Q: How can a binder grip a site made largely of loops, where small nonpolar side chains and exposed backbone lie between charges of both signs? The target is a bacterial thioredoxin-like fold domain-containing protein.

Target sequence: MAATRKIEVFSAGCAVCEDTIALINKIACPSCEVEILDMHKPEVSKKAKRYGIRSVPAVVVDGKLADCCAGRGPDEAALRAAGLGRPL

Starting minibinder, 69 residues: SREALEGARRFGRFLRSIVPDMREELGLSREELRENVRGHARHMLERYPDDPEARRLVLRLEREMIRRL

Predicted complex (target, then binder):
């Protein structure tokens, strides 16, 4: 069984969120398990509060909020720095 | 272009739909909400560098949302 990196993308369905998701899917490797969380759902926004999320899109990698994407759009360097695309 | 104008209108709907939810659920301050709106507007402008009509609409929608905050 291969190890996986859990990627949670907090999205509100905006253009910047879609662009970020597209980039994540482009650079994700087989070790990445990507889940899109819809901020319009109360259970998702409560989870976002628990992570200290203050903007969308927000990307959480293995339970740690990545320093990317904070409303500015996709940032490949920041995503790769958080571990996306690195095989486990 | 028609795609760019549709994108700008969707941006406006996004602002109206998500900003109140973020304020209520995440407890964002007015300044935090303004920073979010500005960041999203900047992304939209970068997406349409050659479409002055779409860029004008994005800027108008940004100003209107910030004024309401």
């Amino acid at each position: 069984m291969a190890a996986t990196r859990k990627i949670e993308v907090f999205s509100a369905g905006c253009a910047v969120c879609e662009d970020t998701i597209a980039l994540i899917n482009k650079i994700a490797c087989p070790s990445c398990e990507v889940e899109i969380l819809d901020m319009h759902k109360p259970e998702v926004s409560k989870k976002a509060k628990r992570y200290g999320i203050r903007s969308v899109p927000a990307v959480v990698v293995d339970g740690k909020l990545a320093d990317c994407c904070a409303g500015r759009g996709p940032d490949e360097a920041a995503l790769r720095a958080a571990g996306l695309g690195r095989p486990l | 272009s028609r795609e760019a104008l549709e994108g700008a209108r969707r941006f406006g709907r996004f602002l109206r739909s998500i900003v109140p939810d973020m304020r209520e659920e995440l407890g964002l301050s007015r300044e935090e909400l303004r920073e979010n709106v500005r960041g999203h507007a900047r992304h939209m402008l970068e997406r349409y560098p050659d479409d002055p009509e779409a860029r004008r609409l994005v800027l108008r929608l940004e100003r209107e949302m910030i004024r309401r905050l």

A: It has to cover the nonpolar patch while giving polar groups partners in place of water. The binder's first helix lies against target A12, C14 and M39, while its second reaches from target R54 past V16 to D19. Every structure and binding outcome here is computed, not measured.

Q: Binder E25 touches target S45, while binder H43 rests against target V16, D19 and G73 and hydrogen-bonds to D19. What does E25I/H43K do?

A: Predicted affinity is essentially unchanged, so the parent stays. I25 still touches S45, and K43 keeps only V16. New hydrogen bonds from binder N36 and H40 to the target G71 backbone may offset the loss.

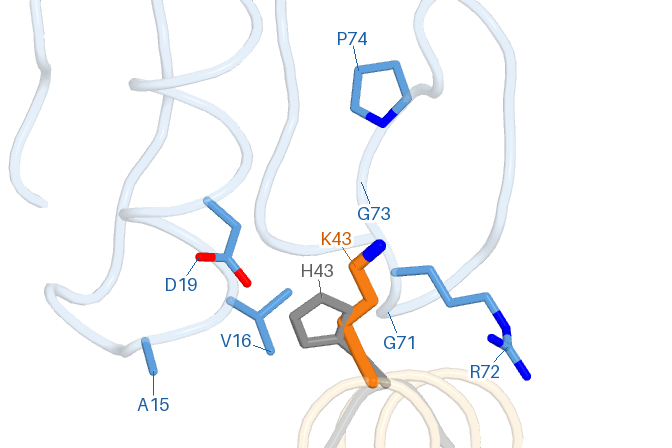
H43K near target V16 and D19, with the old side chain gray, the new one orange and target residues blue. Here and below, any dashes link polar atoms that lie close in one sampled model; a bond that most other predictions lack is treated as absent in the text.

Q: What about F14L, where the ring lies on target A12, C14 and V56?

A: The modelled interface holds level, and the mutation is not kept. Leucine contacts target G13 and C14, suggesting that a smaller hydrophobe can also serve here.

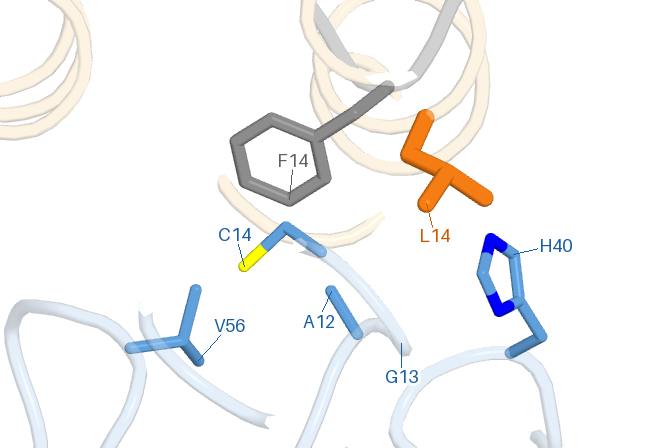
F14L beside target A12, G13, C14 and V56.

Q: H43D puts an acid in place of the histidine bonded to target D19. What follows?

A: Little changes in predicted affinity, and the parent stands. D43 touches target V16 but sits near the like charge of D19. A new salt bridge between binder E46 and target R72 may compensate.

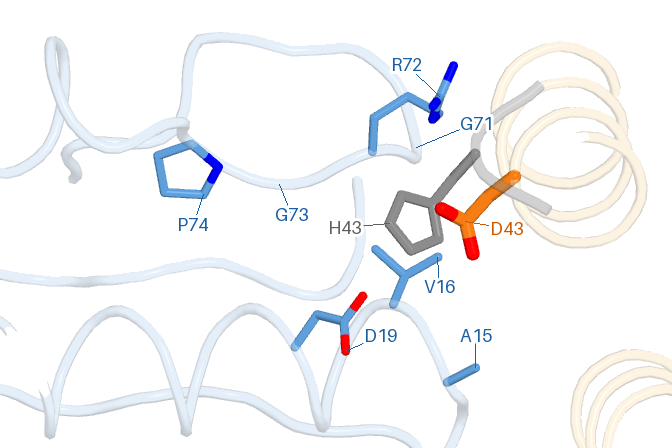
H43D near target V16, D19 and R72.

Q: In the parent, E46 only grazes target R72. How does E46T fare?

A: The modelled interface is about as good as before, so E46 stays. Threonine makes no lasting target contact, and there was probably little to lose.

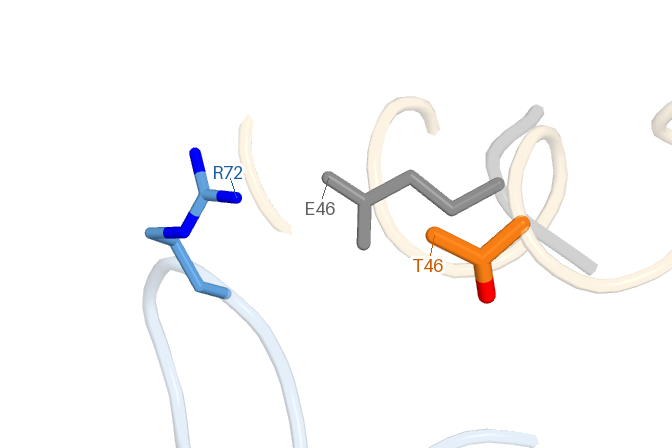
E46T beside target R72.

Q: And H43L, making the contact with target V16, D19 and G73 nonpolar?

A: Predicted affinity holds steady, leaving the parent in place. Leucine lies against target V16, R72 and G73, so the hydrogen bond to D19 seems dispensable in this background.

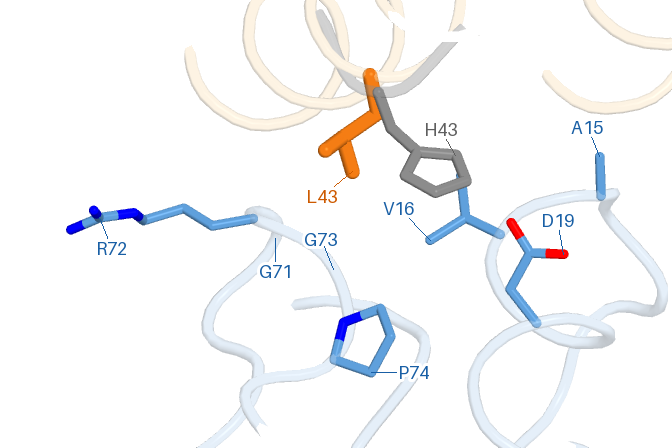
H43L among target V16, D19, R72 and G73.

Q: Binder R47 forms a salt bridge with target D19. What happens with R47K?

A: The modelled interface improves, and this mutant becomes the parent. Lysine keeps the bridge. Elsewhere, the binder G27 backbone gains a hydrogen bond to target R54, while binder R10 loses its bond to the target G13 backbone. The shorter cation may let the binder seat differently.

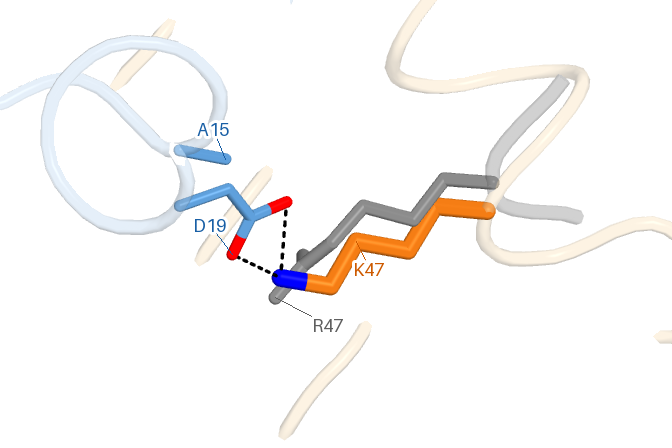
R47K beside target A15 and D19.

Q: Binder E32 pairs with target R54. What does E32W do?

A: It is predicted to destabilize the complex severely and is dropped. No reliable bound arrangement emerges, so its contacts are unknown. Losing the charge pair, adding a bulky ring, or both could be responsible.

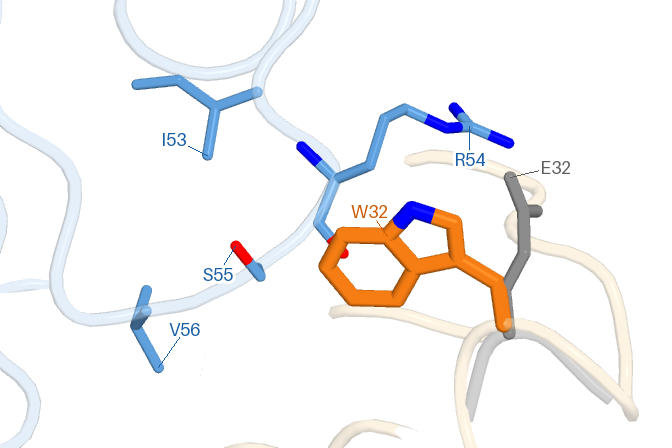
E32W laid onto the parent's pose, near target R54 and S55.

Q: Binder H43 now touches target A15, V16 and D19, still hydrogen-bonding to D19. What about H43K alone?

A: Predicted affinity falls, so histidine stays. Lysine reaches only V16. The same mutation was neutral alongside E25I with R47 present, so context seems to matter; perhaps the lost contacts count for more beside binder K47.

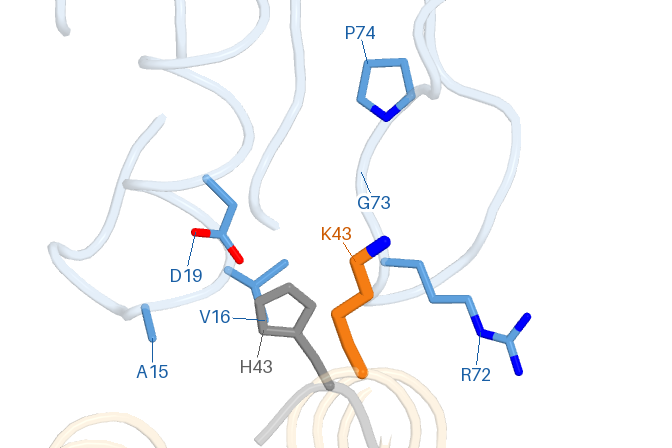
H43K near target A15, V16 and D19.

Q: R10L replaces an arginine that bridges to target E18. How does that turn out?

A: Predicted affinity rises, and L10 is carried forward. Leucine merely brushes target G13, C14 and E18, and the salt bridge is gone, so the contacts do not explain the gain.

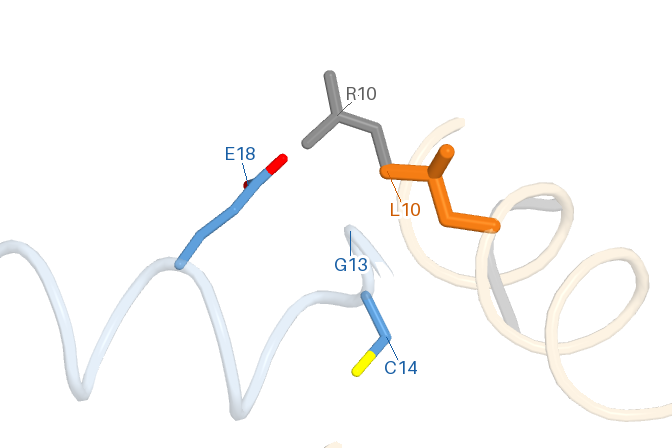
R10L beside target G13, C14 and E18.

Q: And E32D, shortening the acid paired with target R54?

A: The modelled interface deteriorates, and glutamate is retained. Aspartate still makes the bridge, but the backbones of binder L26 and G27 lose their hydrogen bonds to R54. The shorter reach may draw that arginine out of position.

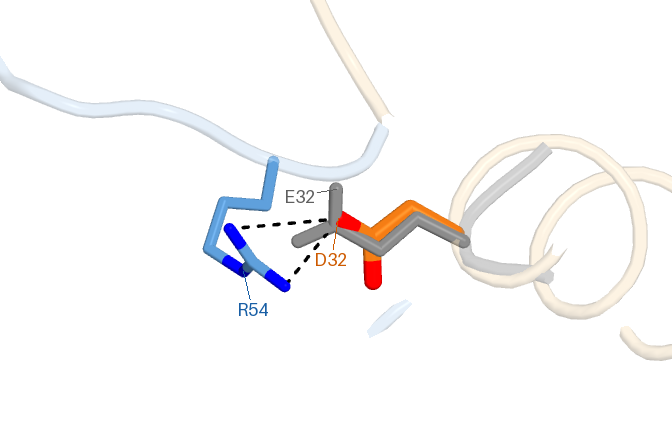
E32D beside target R54.

Q: What does K47N do to the lysine that lies against target D19 and pairs with its charge?

A: Predicted affinity falls steeply, and K47 stays. The mutant cannot be placed on the target with confidence. Short, neutral asparagine cannot form the salt bridge that both arginine and lysine make, which is the likely cause.

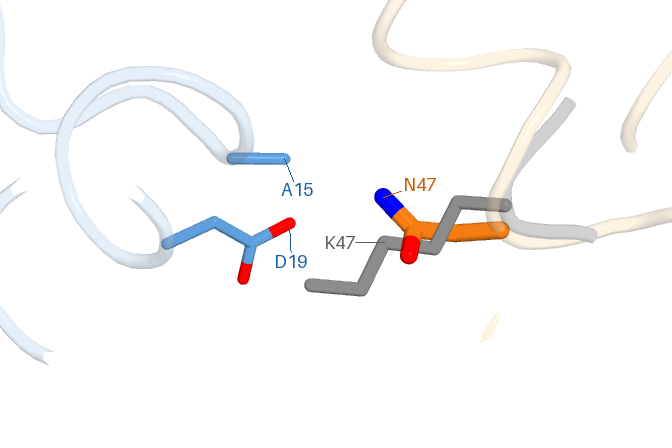
K47N laid onto the parent's pose, near target A15 and D19.

Q: Binder M22 rests on target S55. What comes of M22Y?

A: The modelled interface deteriorates sharply, so the parent remains. Tyrosine contacts target M39 and V56 instead, and hydrogen bonds vanish between binder D21 and target S45 and between binder N36 and the target V56 backbone. The rigid ring may push its neighbours out of register.

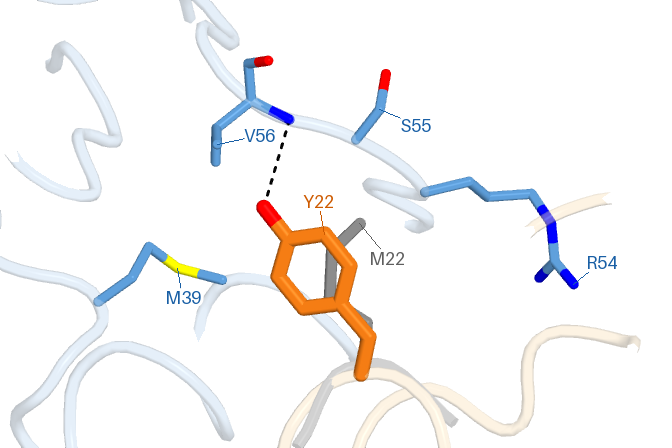
M22Y among target M39, S55 and V56.

Q: Binder S17 hydrogen-bonds to the target's H40. What about S17T?

A: This is predicted to stabilize the complex and joins the parent. Threonine keeps the bond and also nestles against that histidine, while binder L26 gains contact with target I53. The extra methyl probably adds packing without sacrificing the hydroxyl.

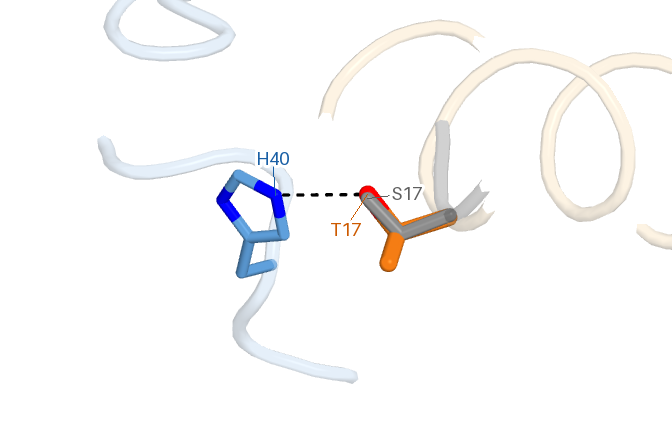
S17T beside target H40.

Q: Binder E6 has no persistent target contact, and H43 still meets target A15, V16 and D19. How does E6R/H43Y fare?

A: The modelled interface improves, and both mutations are kept. R6 forms a salt bridge with target E18. Y43 hydrogen-bonds to target D19 and spreads across V16, D19, G73 and P74. Either could supply the gain, since they arrive together.

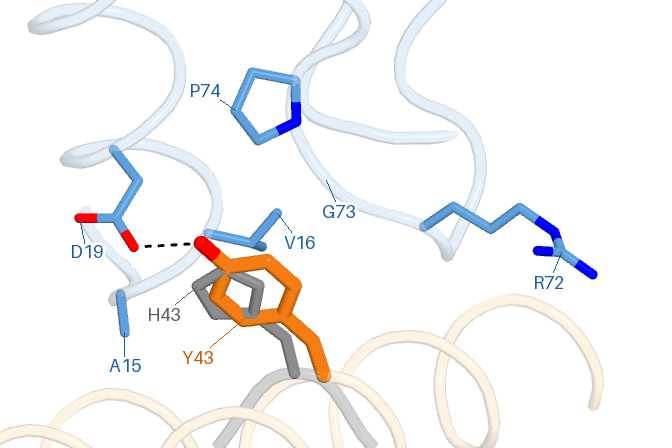
H43Y among target V16, D19, G73 and P74.

Q: Binder I18 touches target A12, M39 and H40, while binder N36 touches target S55 and bonds to the R54 backbone. What does I18A/N36E do?

A: Predicted affinity falls, and neither is kept. Alanine scarcely reaches target A12 and H40, while E36 hydrogen-bonds to target S55 and the V56 backbone. Lost hydrophobic packing is a plausible cause, though the two effects cannot be separated.

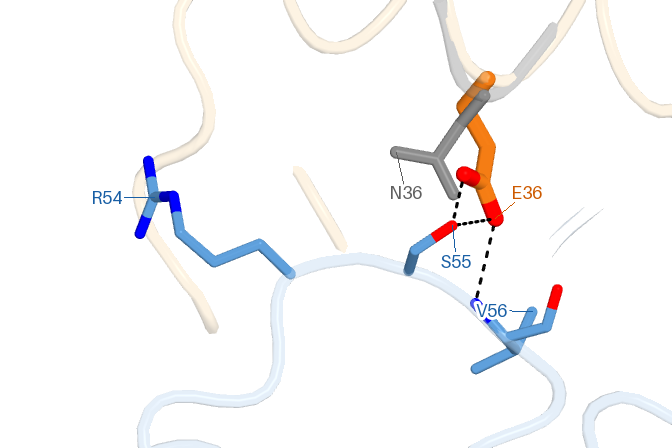
N36E beside target R54, S55 and V56.

Q: Binder L28 leans on target R54. The binder's H40 contacts target C14, V16 and V56, bonding to the V56 backbone. And L28I/H40F?

A: The pair is predicted to destabilize the complex and is set aside. Both side chains keep their packing partners, but phenylalanine cannot make the hydrogen bond, and binder L26 and G27 lose their backbone bonds to R54. Either mutation may be responsible.

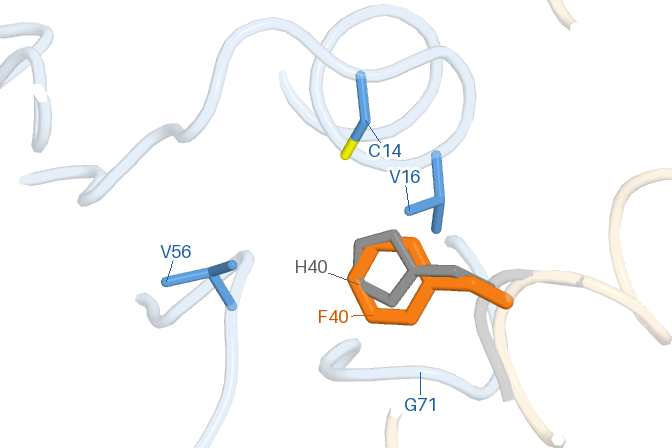
Binder H40F among target C14, V16 and V56.

Q: Y43K replaces the ring covering target V16, D19, G73 and P74. What is the result?

A: The modelled interface deteriorates, so tyrosine stays. Lysine again touches only V16, and binder H40 shifts from target V56 to G71. A flexible chain probably covers this surface less well than the ring.

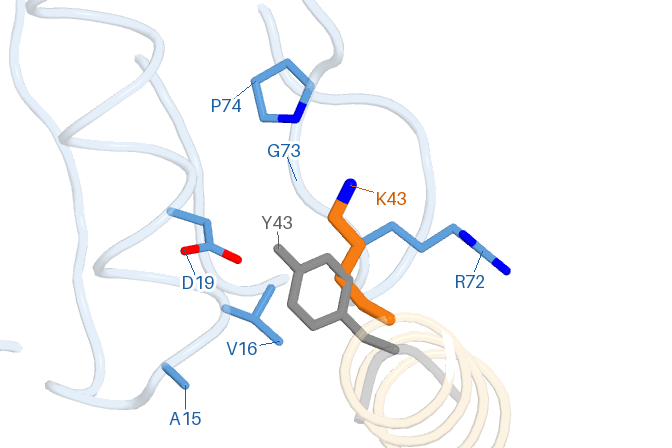
Y43K near target V16, D19, G73 and P74.

Q: What about L28D, putting an acid where leucine leans on target R54?

A: Predicted affinity falls, and leucine is retained. Aspartate touches R54 without forming a salt bridge, while binder M22 loses contact with target S55 and binder H40 loses its packing against target V56. This loop position may suit nonpolar support better than another charge.

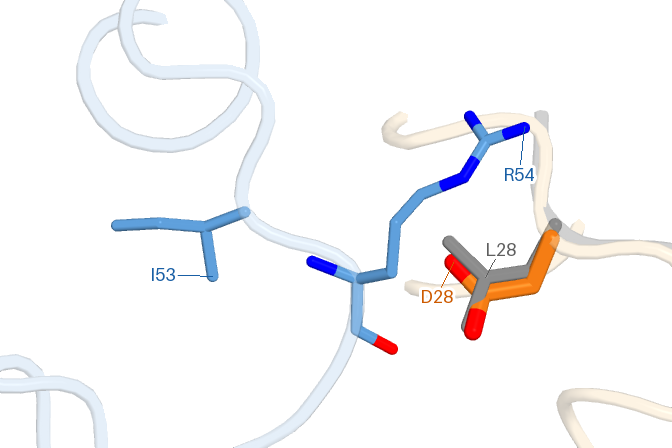
L28D beside target I53 and R54.

Q: And M22R, at the methionine resting on target S55?

A: It is predicted to destabilize the complex greatly and is discarded. Arginine contacts target M39 and S45, hydrogen-bonding to S45 and the M39 backbone. However, binder D21 loses its bond to S45, and binder F14 and T17 lose packing on target V56 and H40, respectively. As with tyrosine, a larger residue seems to win contacts at its neighbours' expense.

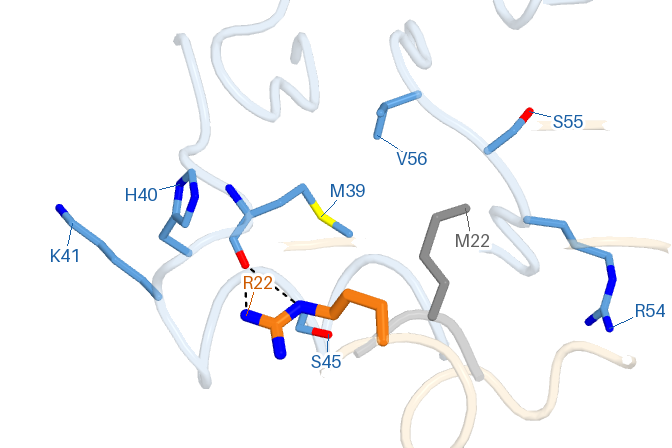
M22R among target M39, S45 and S55.

Q: Which design comes out best overall?

A: The one carrying E6R/R10L/S17T/H43Y/R47K. Its predicted affinity is far above that of the start, and its interface is modelled with confidence.

Final sequence: SREALRGARLFGRFLRTIVPDMREELGLSREELRENVRGHARYMLEKYPDDPEARRLVLRLEREMIRRL

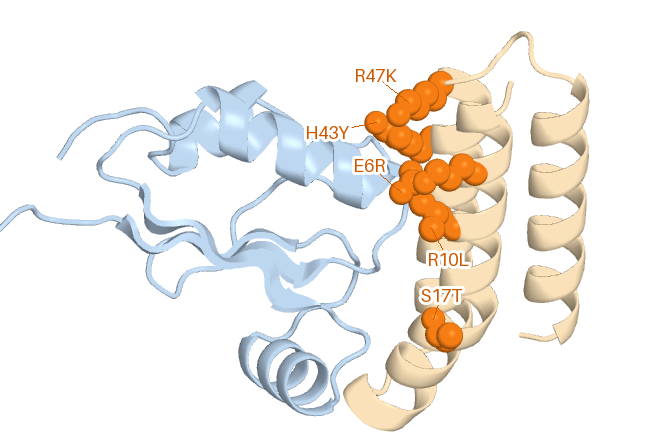
The final complex, with the target pale blue, the binder pale orange and side chains that differ from the start as orange spheres.

Q: What does this target want from a binder?

A: The predictions favor complementary charges around a closely packed centre. Binder K47 pairs with target D19, and binder R6, introduced only together with Y43, pairs with target E18. Target R54 is best served by a full-length glutamate at binder position 32, leucine at 28 and the backbones of 26 and 27.

In the centre, the favored design sets hydrophobic F14 and I18 against the patch around target A12, and flexible M22 against target S55. It also uses side chains that both pack and hydrogen-bond: binder T17 on target H40, binder N36 and H40 along target R54 to V56, and binder Y43 on target D19. Leucine is preferred to arginine at binder position 10, for no clear structural reason.

The predictions argue most strongly against tyrosine or arginine at binder position 22 and against removing the charges at 32 and 47. They also disfavor aspartate at 28 or 32, and lysine at 43 once K47 is present. A new contact is worth little if it displaces those around it.